The target is the RNA-binding protein KhpA, from unclassified Elusimicrobiota.

Target sequence: MKEAMCYLLNNLLEKREQAEIEYEEQGSISRFKIKVDPADRGKIIGKDGKIIRSLRNIFSIVGRKNNKKVFIEIV

Starting antibody Fv, numbered sequentially along each chain: VH: EVQLQQSGAELVKPGASVKLSCKASGYDILFYPMHWVKQRPGRGLEWIGRINPFFDITKYNLKFKSKATLTVDKPSSTAYMQLSSLTSEDSAVYYCARKPNILSSVLAYWGQGTTLTVSS VL: QAVVTQESALTTSPGETVTLTCRSSTGAITTSNHANWVQEKPRHLFTGLIGGTSNRLPGVPARFSGSLIGNKAALTITGAQTEDEAIYFCALYKDIRYVFGGGTKLTVL

Computed backbone of the complex, before any changes:
Amino acid sequence: MKEAMCYLLNNLLEKREQAEIEYEEQGSISRFKIKVDPADRGKIIGKDGKIIRSLRNIFSIVGRKNNKKVFIEIV
Amino acid sequence: EVQLQQSGAELVKPGASVKLSCKASGYDILFYPMHWVKQRPGRGLEWIGRINPFFDITKYNLKFKSKATLTVDKPSSTAYMQLSSLTSEDSAVYYCARKPNILSSVLAYWGQGTTLTVSS
Amino acid sequence: QAVVTQESALTTSPGETVTLTCRSSTGAITTSNHANWVQEKPRHLFTGLIGGTSNRLPGVPARFSGSLIGNKAALTITGAQTEDEAIYFCALYKDIRYVFGGGTKLTVL
Repeated sequence: MKEAMCYLLNNLLEKREQAEIEYEEQGSISRFKIKVDPADRGKIIGKDGKIIRSLRNIFSIVGRKNNKKVFIEIV
Repeated sequence: EVQLQQSGAELVKPGASVKLSCKASGYDILFYPMHWVKQRPGRGLEWIGRINPFFDITKYNLKFKSKATLTVDKPSSTAYMQLSSLTSEDSAVYYCARKPNILSSVLAYWGQGTTLTVSS
Repeated sequence: QAVVTQESALTTSPGETVTLTCRSSTGAITTSNHANWVQEKPRHLFTGLIGGTSNRLPGVPARFSGSLIGNKAALTITGAQTEDEAIYFCALYKDIRYVFGGGTKLTVL
């Protein structure tokens, strides 16, 4: 799950040096908080939120394999 | 509980190199960049740099770019700082530190410091 | 590179209000500098107090407050206590970089 996030963000972000990823687990809940440079924000959200929805779908599937409900927040 | 345990004091000769360690516990080091800070008496604190283990990216204060090398060994949850070509100006206490979260600016958690003495 | 300047020493008494200041050589300190404050007690015991100019960390006593006053960042201790005797460092944070001040030694007598 963490390695998949690293792979996806390495391919989406231009200014990775400015990006920070926070991860928390509480019971069956896994939460990613992602802060990116303003120039990369549109890349991670995508037109009409299509990119961020795809990321959420992928991690929902990966989370179910580990009995986790995954939340992704762009801060 | 977040804890940063640093390696013990070092006494080294000019021209040598030294590798200081900072073992992180109570959290996953992958998600919290590690900062390094230098303290000399009467000279306050100097930020050396930051390593982000998630992306394997480092950022240095330009003053330290040719002096310090930051690395992380993820399996042991240990950050390292190597200092090269040591001079008396490198004699100081060195700290590892991290922010409490990605929204804050303050270094909330600090190691106990490692004293480095460079003496001929 | 910016130089961050603080009072070298201040003395106060228990119950008094004291204000420590932080100045930048490059101009006025604004919220975009994300001024922050750390406390050093004996044997190199560092504790974060305030980030983002005024945001107190959990567990930090309410007597500590941060603000901007004129061109400076400020740390105010309202009702100082003897355990507040320490060295206080201001730092500016921008683009993942820190610039620290020289620290203020606060004595509480």

None of these binders has been made or tested, so every structure and binding effect here is a prediction.

## Trial 1: Heavy-chain 30 and 58

Is it true that heavy-chain L30P and T58S would leave binding unaffected? No, predicted binding drops, and the starting design stays.

Heavy-chain L30 rests against target K2, and T58 grazes target E17. Neither replacement keeps a steady contact, and heavy-chain K59 loses its salt bridge to E17. Proline may also constrain the loop, though the two changes cannot be judged separately.

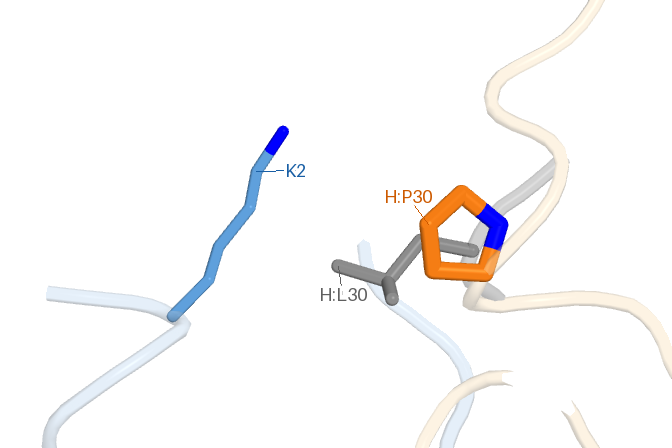
Heavy-chain L30P beside target K2, with the old side chain gray, the new one orange and the target's residues blue. The close-ups each come from a single predicted structure, whose polar contacts are dashed; the description keeps to bonds found in a majority of the models.

## Trial 2: Heavy-chain 32 and 55

If we introduce heavy-chain Y32F and F55Y, does binding go down? Yes, it is predicted to fall sharply.

Heavy-chain Y32 lies against target E22, while F55 nestles among target L9, N10, A19 and I21. The variant has no reliable modelled placement, so its contacts are unknown. Adding a hydroxyl in the largely greasy surroundings of F55 could be costly, but so could removing one from Y32.

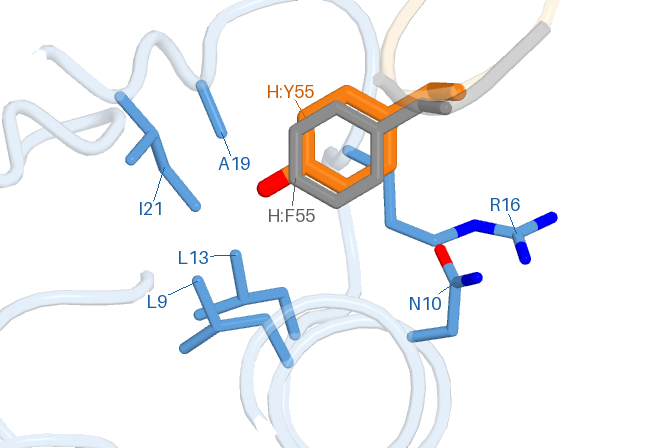
Heavy-chain F55Y with target L9, N10, L13, R16, A19 and I21.

## Trial 3: Heavy-chain 28 and 32

Do heavy-chain D28E and Y32W give the target a stronger partner? No, a weaker one, according to the prediction.

The longer acid keeps the salt bridge to target K2, and the larger ring still meets target E22. Elsewhere, light-chain I96 loses touch with target Q18. The added bulk may shift the antibody, but the local contacts do not explain the loss.

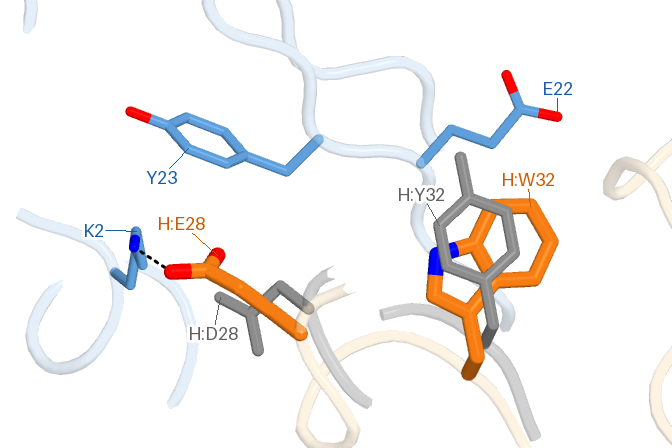
Heavy-chain D28E and Y32W with target K2, E22 and Y23.

## Trial 4: Heavy-chain 31 and 32

Gain, loss or no change from heavy-chain F31K and Y32R? A large predicted loss.

Heavy-chain F31 touches target K2, I21 and Y23, whereas lysine reaches only Y23. The new arginine adds a salt bridge to target E22, and heavy-chain F54 picks up target K2, but heavy-chain K59 loses its bridge to target E17. The new charge pair apparently cannot make up for losing the aromatic rings.

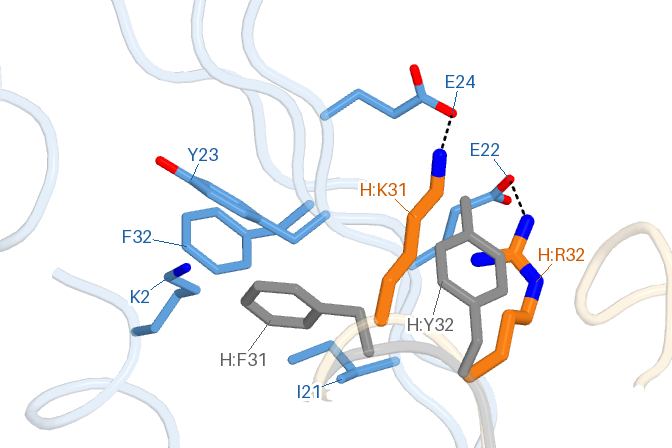
Heavy-chain F31K and Y32R with target K2, I21, E22, Y23, E24 and F32.

## Trial 5: Heavy-chain 101 and light-chain 96

Would heavy-chain N101S and light-chain I96F make the antibody bind any differently? Yes, more strongly in the prediction, making this the best design so far.

Heavy-chain 101 only brushes target E22 either way, while the light-chain ring extends its position's reach from target Q18 to E20. Heavy-chain F54 gains contact with target L9 and a backbone hydrogen bond to target N10, and heavy-chain F55 reaches target L13. Heavy-chain R50 and K59 give up their bonds to target E17. Broader packing plausibly outweighs those losses, though neither change can claim the credit alone.

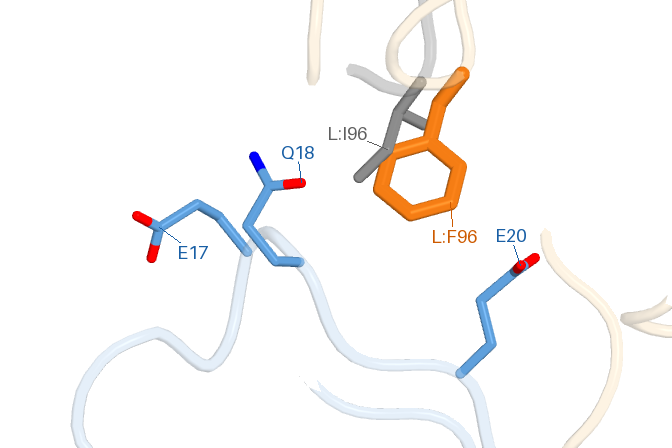
Light-chain I96F with target E17, Q18 and E20.

## Trial 6: Heavy-chain 50 and 59, light-chain 96

Do heavy-chain R50S and K59N with light-chain F96K improve binding, or are they a liability? They are a predicted liability.

Heavy-chain R50 now has a salt bridge to target E20, and K59 skims target E17 and Q18. Their shorter replacements hold nothing steadily. Light-chain K96 forms its own bridge to E20 and a hydrogen bond to the Q18 backbone, while light-chain D95 loses its hydrogen bond to Q18. The lysine's new bonds seem insufficient to cover the combined losses.

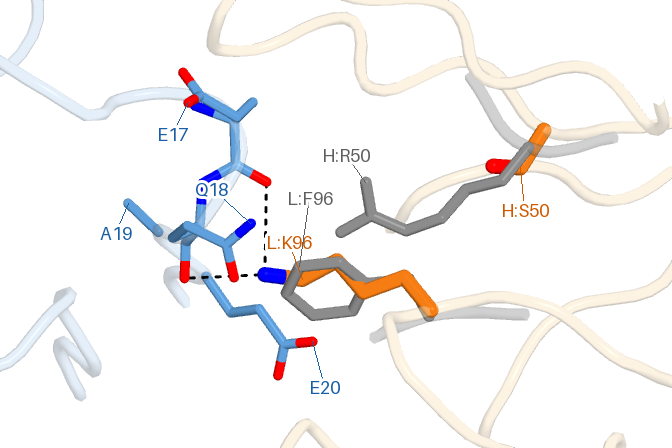
Light-chain F96K and heavy-chain R50S with target E17, Q18, A19 and E20.

## Trial 7: Heavy-chain 57

Is it true that heavy-chain I57F would leave binding unaffected? Yes, predicted binding is essentially the same, and the change is not kept.

Isoleucine leans on target R16 and E17, and phenylalanine on E17 alone. Nearby, heavy-chain F55 slips away from target N10 and I21. Either hydrophobic side chain seems acceptable here, with no evident reward for size.

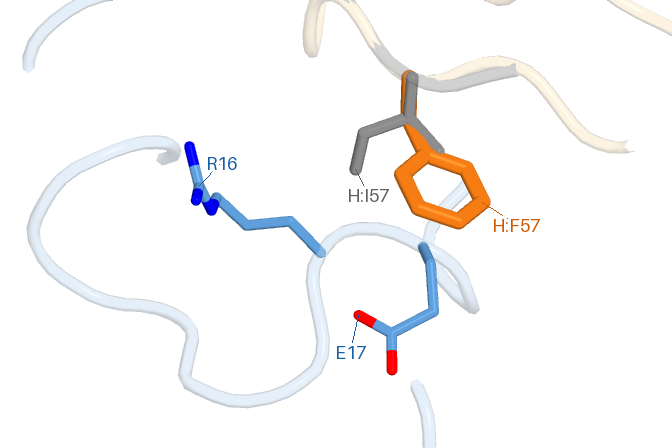
Heavy-chain I57F with target R16 and E17.

## Trial 8: Heavy-chain 102

If we introduce heavy-chain I102V, does binding go down? No, it is predicted to rise, and this becomes the best design so far.

Valine keeps isoleucine's contacts with target E20 and E22, including a backbone hydrogen bond to E22, and trades target K33 for K35. Heavy-chain P33 also comes to touch target E20. The smaller side chain may let this version of the antibody settle closer to the target's strands.

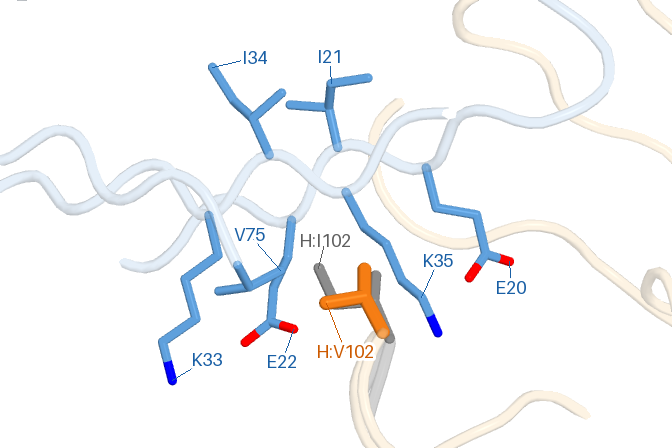
Heavy-chain I102V with target E20, I21, E22, K33, I34, K35 and V75.

## Trial 9: Heavy-chain 50, 57 and 102

Do heavy-chain R50G, I57F and V102I give the target a stronger partner than the best design so far? Yes, a stronger one is predicted, and all three carry forward.

Glycine gives up the salt bridge to target E20. Heavy-chain F57 covers target R16 and E17, as isoleucine did, and the restored I102 adds target I21 while trading K35 back for K33. Heavy-chain F55 gains target E20 but loses N10, heavy-chain P33 leaves E20, and heavy-chain N52 loses its hydrogen bond to the target A19 backbone.

Earlier, I57F alone was neutral and valine beat isoleucine, so surroundings appear to matter. Removing the arginine may make room for its neighbours, but R50G is never tested alone.

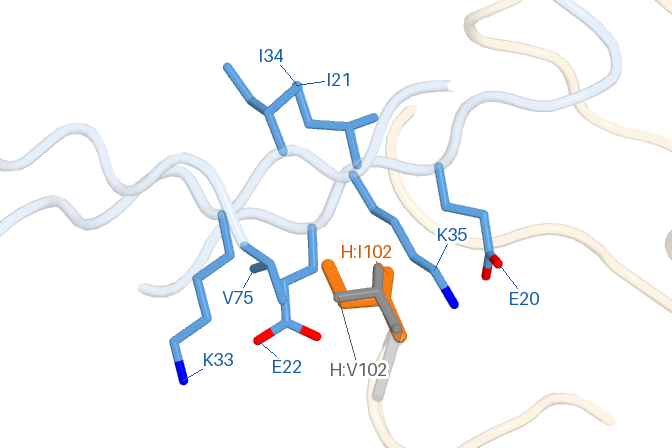
Heavy-chain V102I with target E20, I21, E22, K33, I34, K35 and V75.

## Trial 10: Heavy-chain 57

Gain, loss or no change from heavy-chain F57E? A steep loss in predicted binding.

Glutamate still touches target R16 and E17 and even forms a salt bridge with R16, but it brings its negative charge close to E17. Heavy-chain N52 regains its bond to target A19, and heavy-chain L103 meets target V75. Repulsion and lost hydrophobic cover probably outweigh these additions.

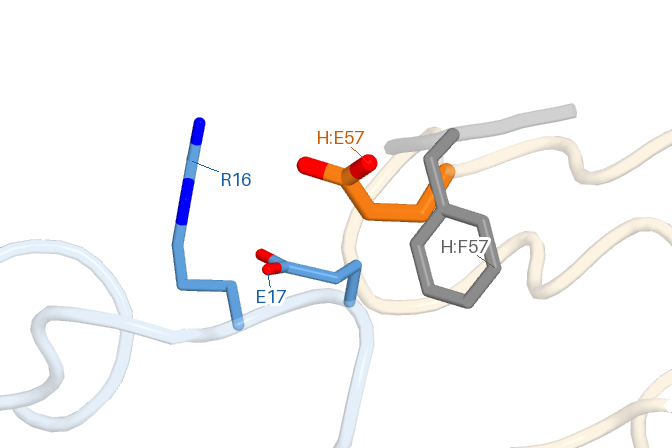
Heavy-chain F57E with target R16 and E17.

## Trial 11: Heavy-chain 31

Would heavy-chain F31L make the antibody bind any differently? Yes, it is expected to bind more weakly.

By now the ring spans target K2, I21, E22, Y23 and F32. Leucine retains only K2 and Y23, and heavy-chain Y32 loses its hydrogen bond to the target Y23 backbone. Being hydrophobic is apparently not enough: this spot seems to need a broad, flat side chain.

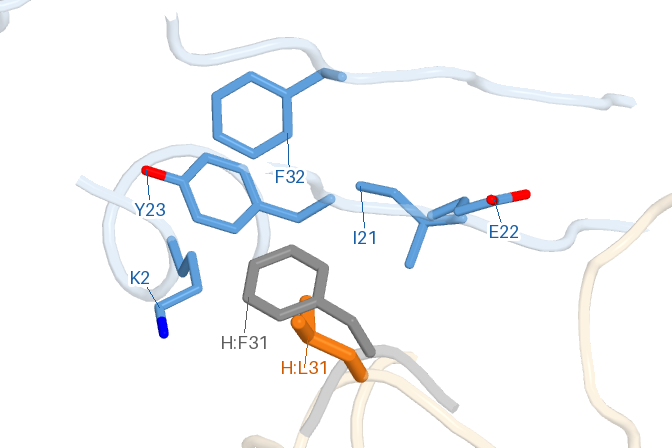
Heavy-chain F31L with target K2, I21, E22, Y23 and F32.

## Trial 12: Heavy-chain 55 and 59

Do heavy-chain F55V and K59R improve binding, or are they a liability? They are a serious liability in the prediction.

Heavy-chain F55 sits among target L9, L13, R16, A19, E20 and I21. Valine keeps only R16 and A19, adding a backbone hydrogen bond to R16. Arginine touches target E17 just as lysine did. Heavy-chain N52 recovers its bond to target A19, but heavy-chain F31, Y32 and I102 all lose contacts along the target's I21 to Y23 stretch. An underfilled pocket is the likelier cause, though the changes come together.

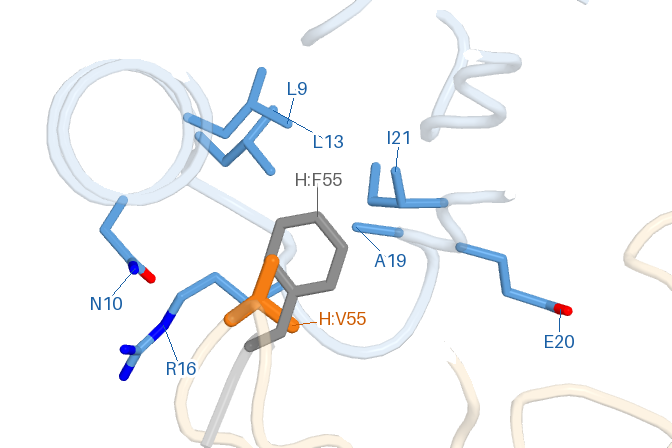
Heavy-chain F55V with target L9, N10, L13, R16, A19, E20 and I21.

## Trial 13: Heavy-chain 102

Is it true that heavy-chain I102L would leave binding unaffected? Yes, computed binding is about the same, so isoleucine stays.

Leucine preserves the contacts with target E20, I21, E22 and K33, along with the backbone hydrogen bond, and also reaches target K35 and V75. Touching more residues does not necessarily mean a better fit.

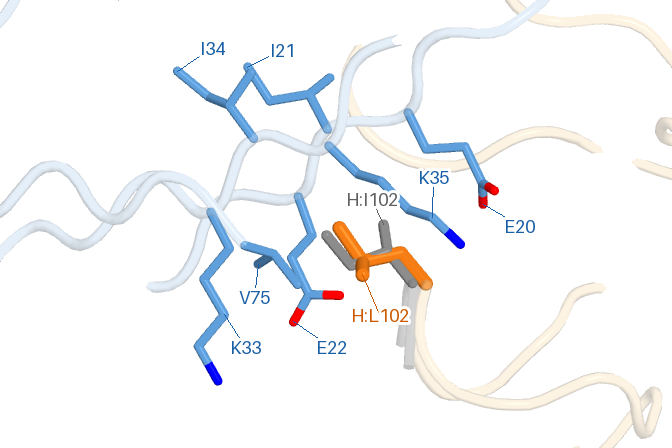
Heavy-chain I102L with target E20, I21, E22, K33, I34, K35 and V75.

## Trial 14: Heavy-chain 57 and 102, light-chain 93

If we introduce heavy-chain F57N and I102L with light-chain Y93H, does binding go down? Yes, predicted binding falls a long way.

Asparagine forms a hydrogen bond to the target E17 backbone but abandons target R16. Leucine keeps isoleucine's contacts and adds target K35, while histidine loses tyrosine's faint touch on target E20. Since I102L alone was neutral, suspicion falls on the other two changes. A cost from F57N would fit the earlier result with polar glutamate.

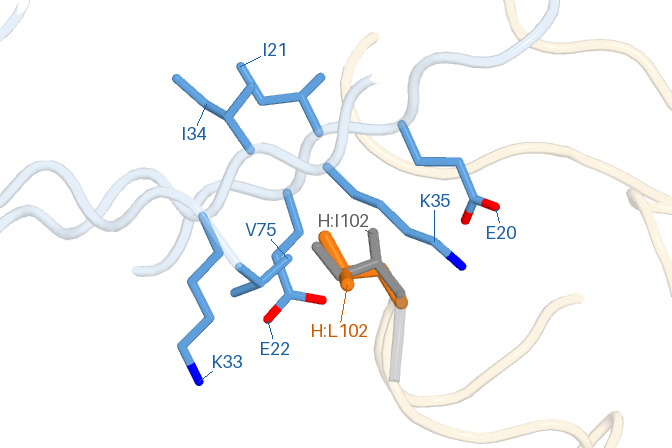
Heavy-chain I102L with target E20, I21, E22, K33, I34, K35 and V75.

## Trial 15: Heavy-chain 31, 54 and 101

Do heavy-chain F31S, F54Y and S101T give the target a stronger partner? No, the predicted partner is far weaker.

No trustworthy complex emerges, so only the old contacts can guide us. Serine removes the heavy-chain F31 ring from around target I21 and Y23. Tyrosine adds a hydroxyl where heavy-chain F54 meets target M5, C6, L9 and I21, and heavy-chain S101 had only glanced off target E22. Losing F31 fits earlier setbacks, but the blame cannot be divided.

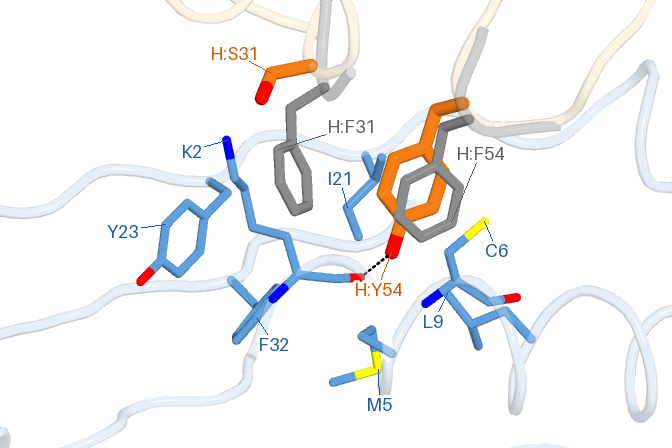
Heavy-chain F54Y and F31S with target K2, M5, C6, L9, I21, Y23 and F32.

## The overall best design

The design from trial 9 comes out on top, with a confidently modelled interface and far better predicted binding than the start. It carries heavy-chain R50G, I57F and N101S, plus light-chain I96F.

Final sequence: VH: EVQLQQSGAELVKPGASVKLSCKASGYDILFYPMHWVKQRPGRGLEWIGGINPFFDFTKYNLKFKSKATLTVDKPSSTAYMQLSSLTSEDSAVYYCARKPSILSSVLAYWGQGTTLTVSS VL: QAVVTQESALTTSPGETVTLTCRSSTGAITTSNHANWVQEKPRHLFTGLIGGTSNRLPGVPARFSGSLIGNKAALTITGAQTEDEAIYFCALYKDFRYVFGGGTKLTVL

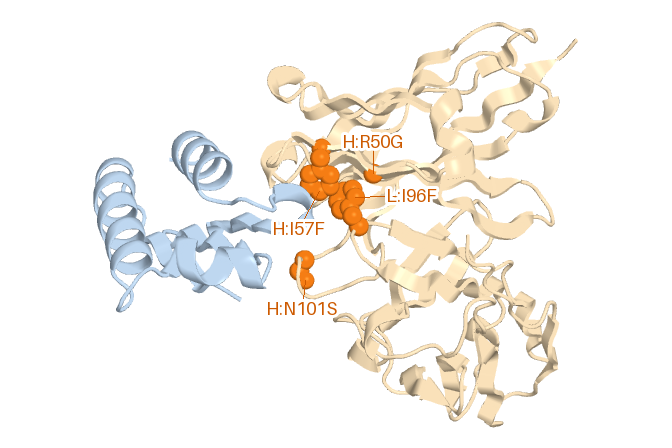
The whole final complex, with the target pale blue, the binder pale orange and side chains that differ from the start as orange spheres.

## What KhpA wants from a binder

The predictions favor an interface carried by heavy-chain aromatic rings. F31 spreads over target K2, I21 to Y23 and F32, while F54 and F55 cover the hydrophobic patch around target L9 and I21. Heavy-chain Y32 bonds to the target Y23 backbone, and every variant replacing it fares worse, always alongside another change.

Heavy-chain 57 favors a hydrophobic side chain over target R16 and E17. Heavy-chain 102 suits a branched aliphatic one beside target E20 and E22, with the best size depending on its surroundings. Salt bridges from heavy-chain D28 to target K2 and heavy-chain K99 to target E20 persist, whereas the one from heavy-chain R50 appears dispensable. Light-chain F96 arrives in a favorable pair of changes but is not among the final design's main contacts.

The predictions argue against shrinking the central rings, placing an acid beside target E17, or trading broad packing for a new salt bridge or hydrogen bond.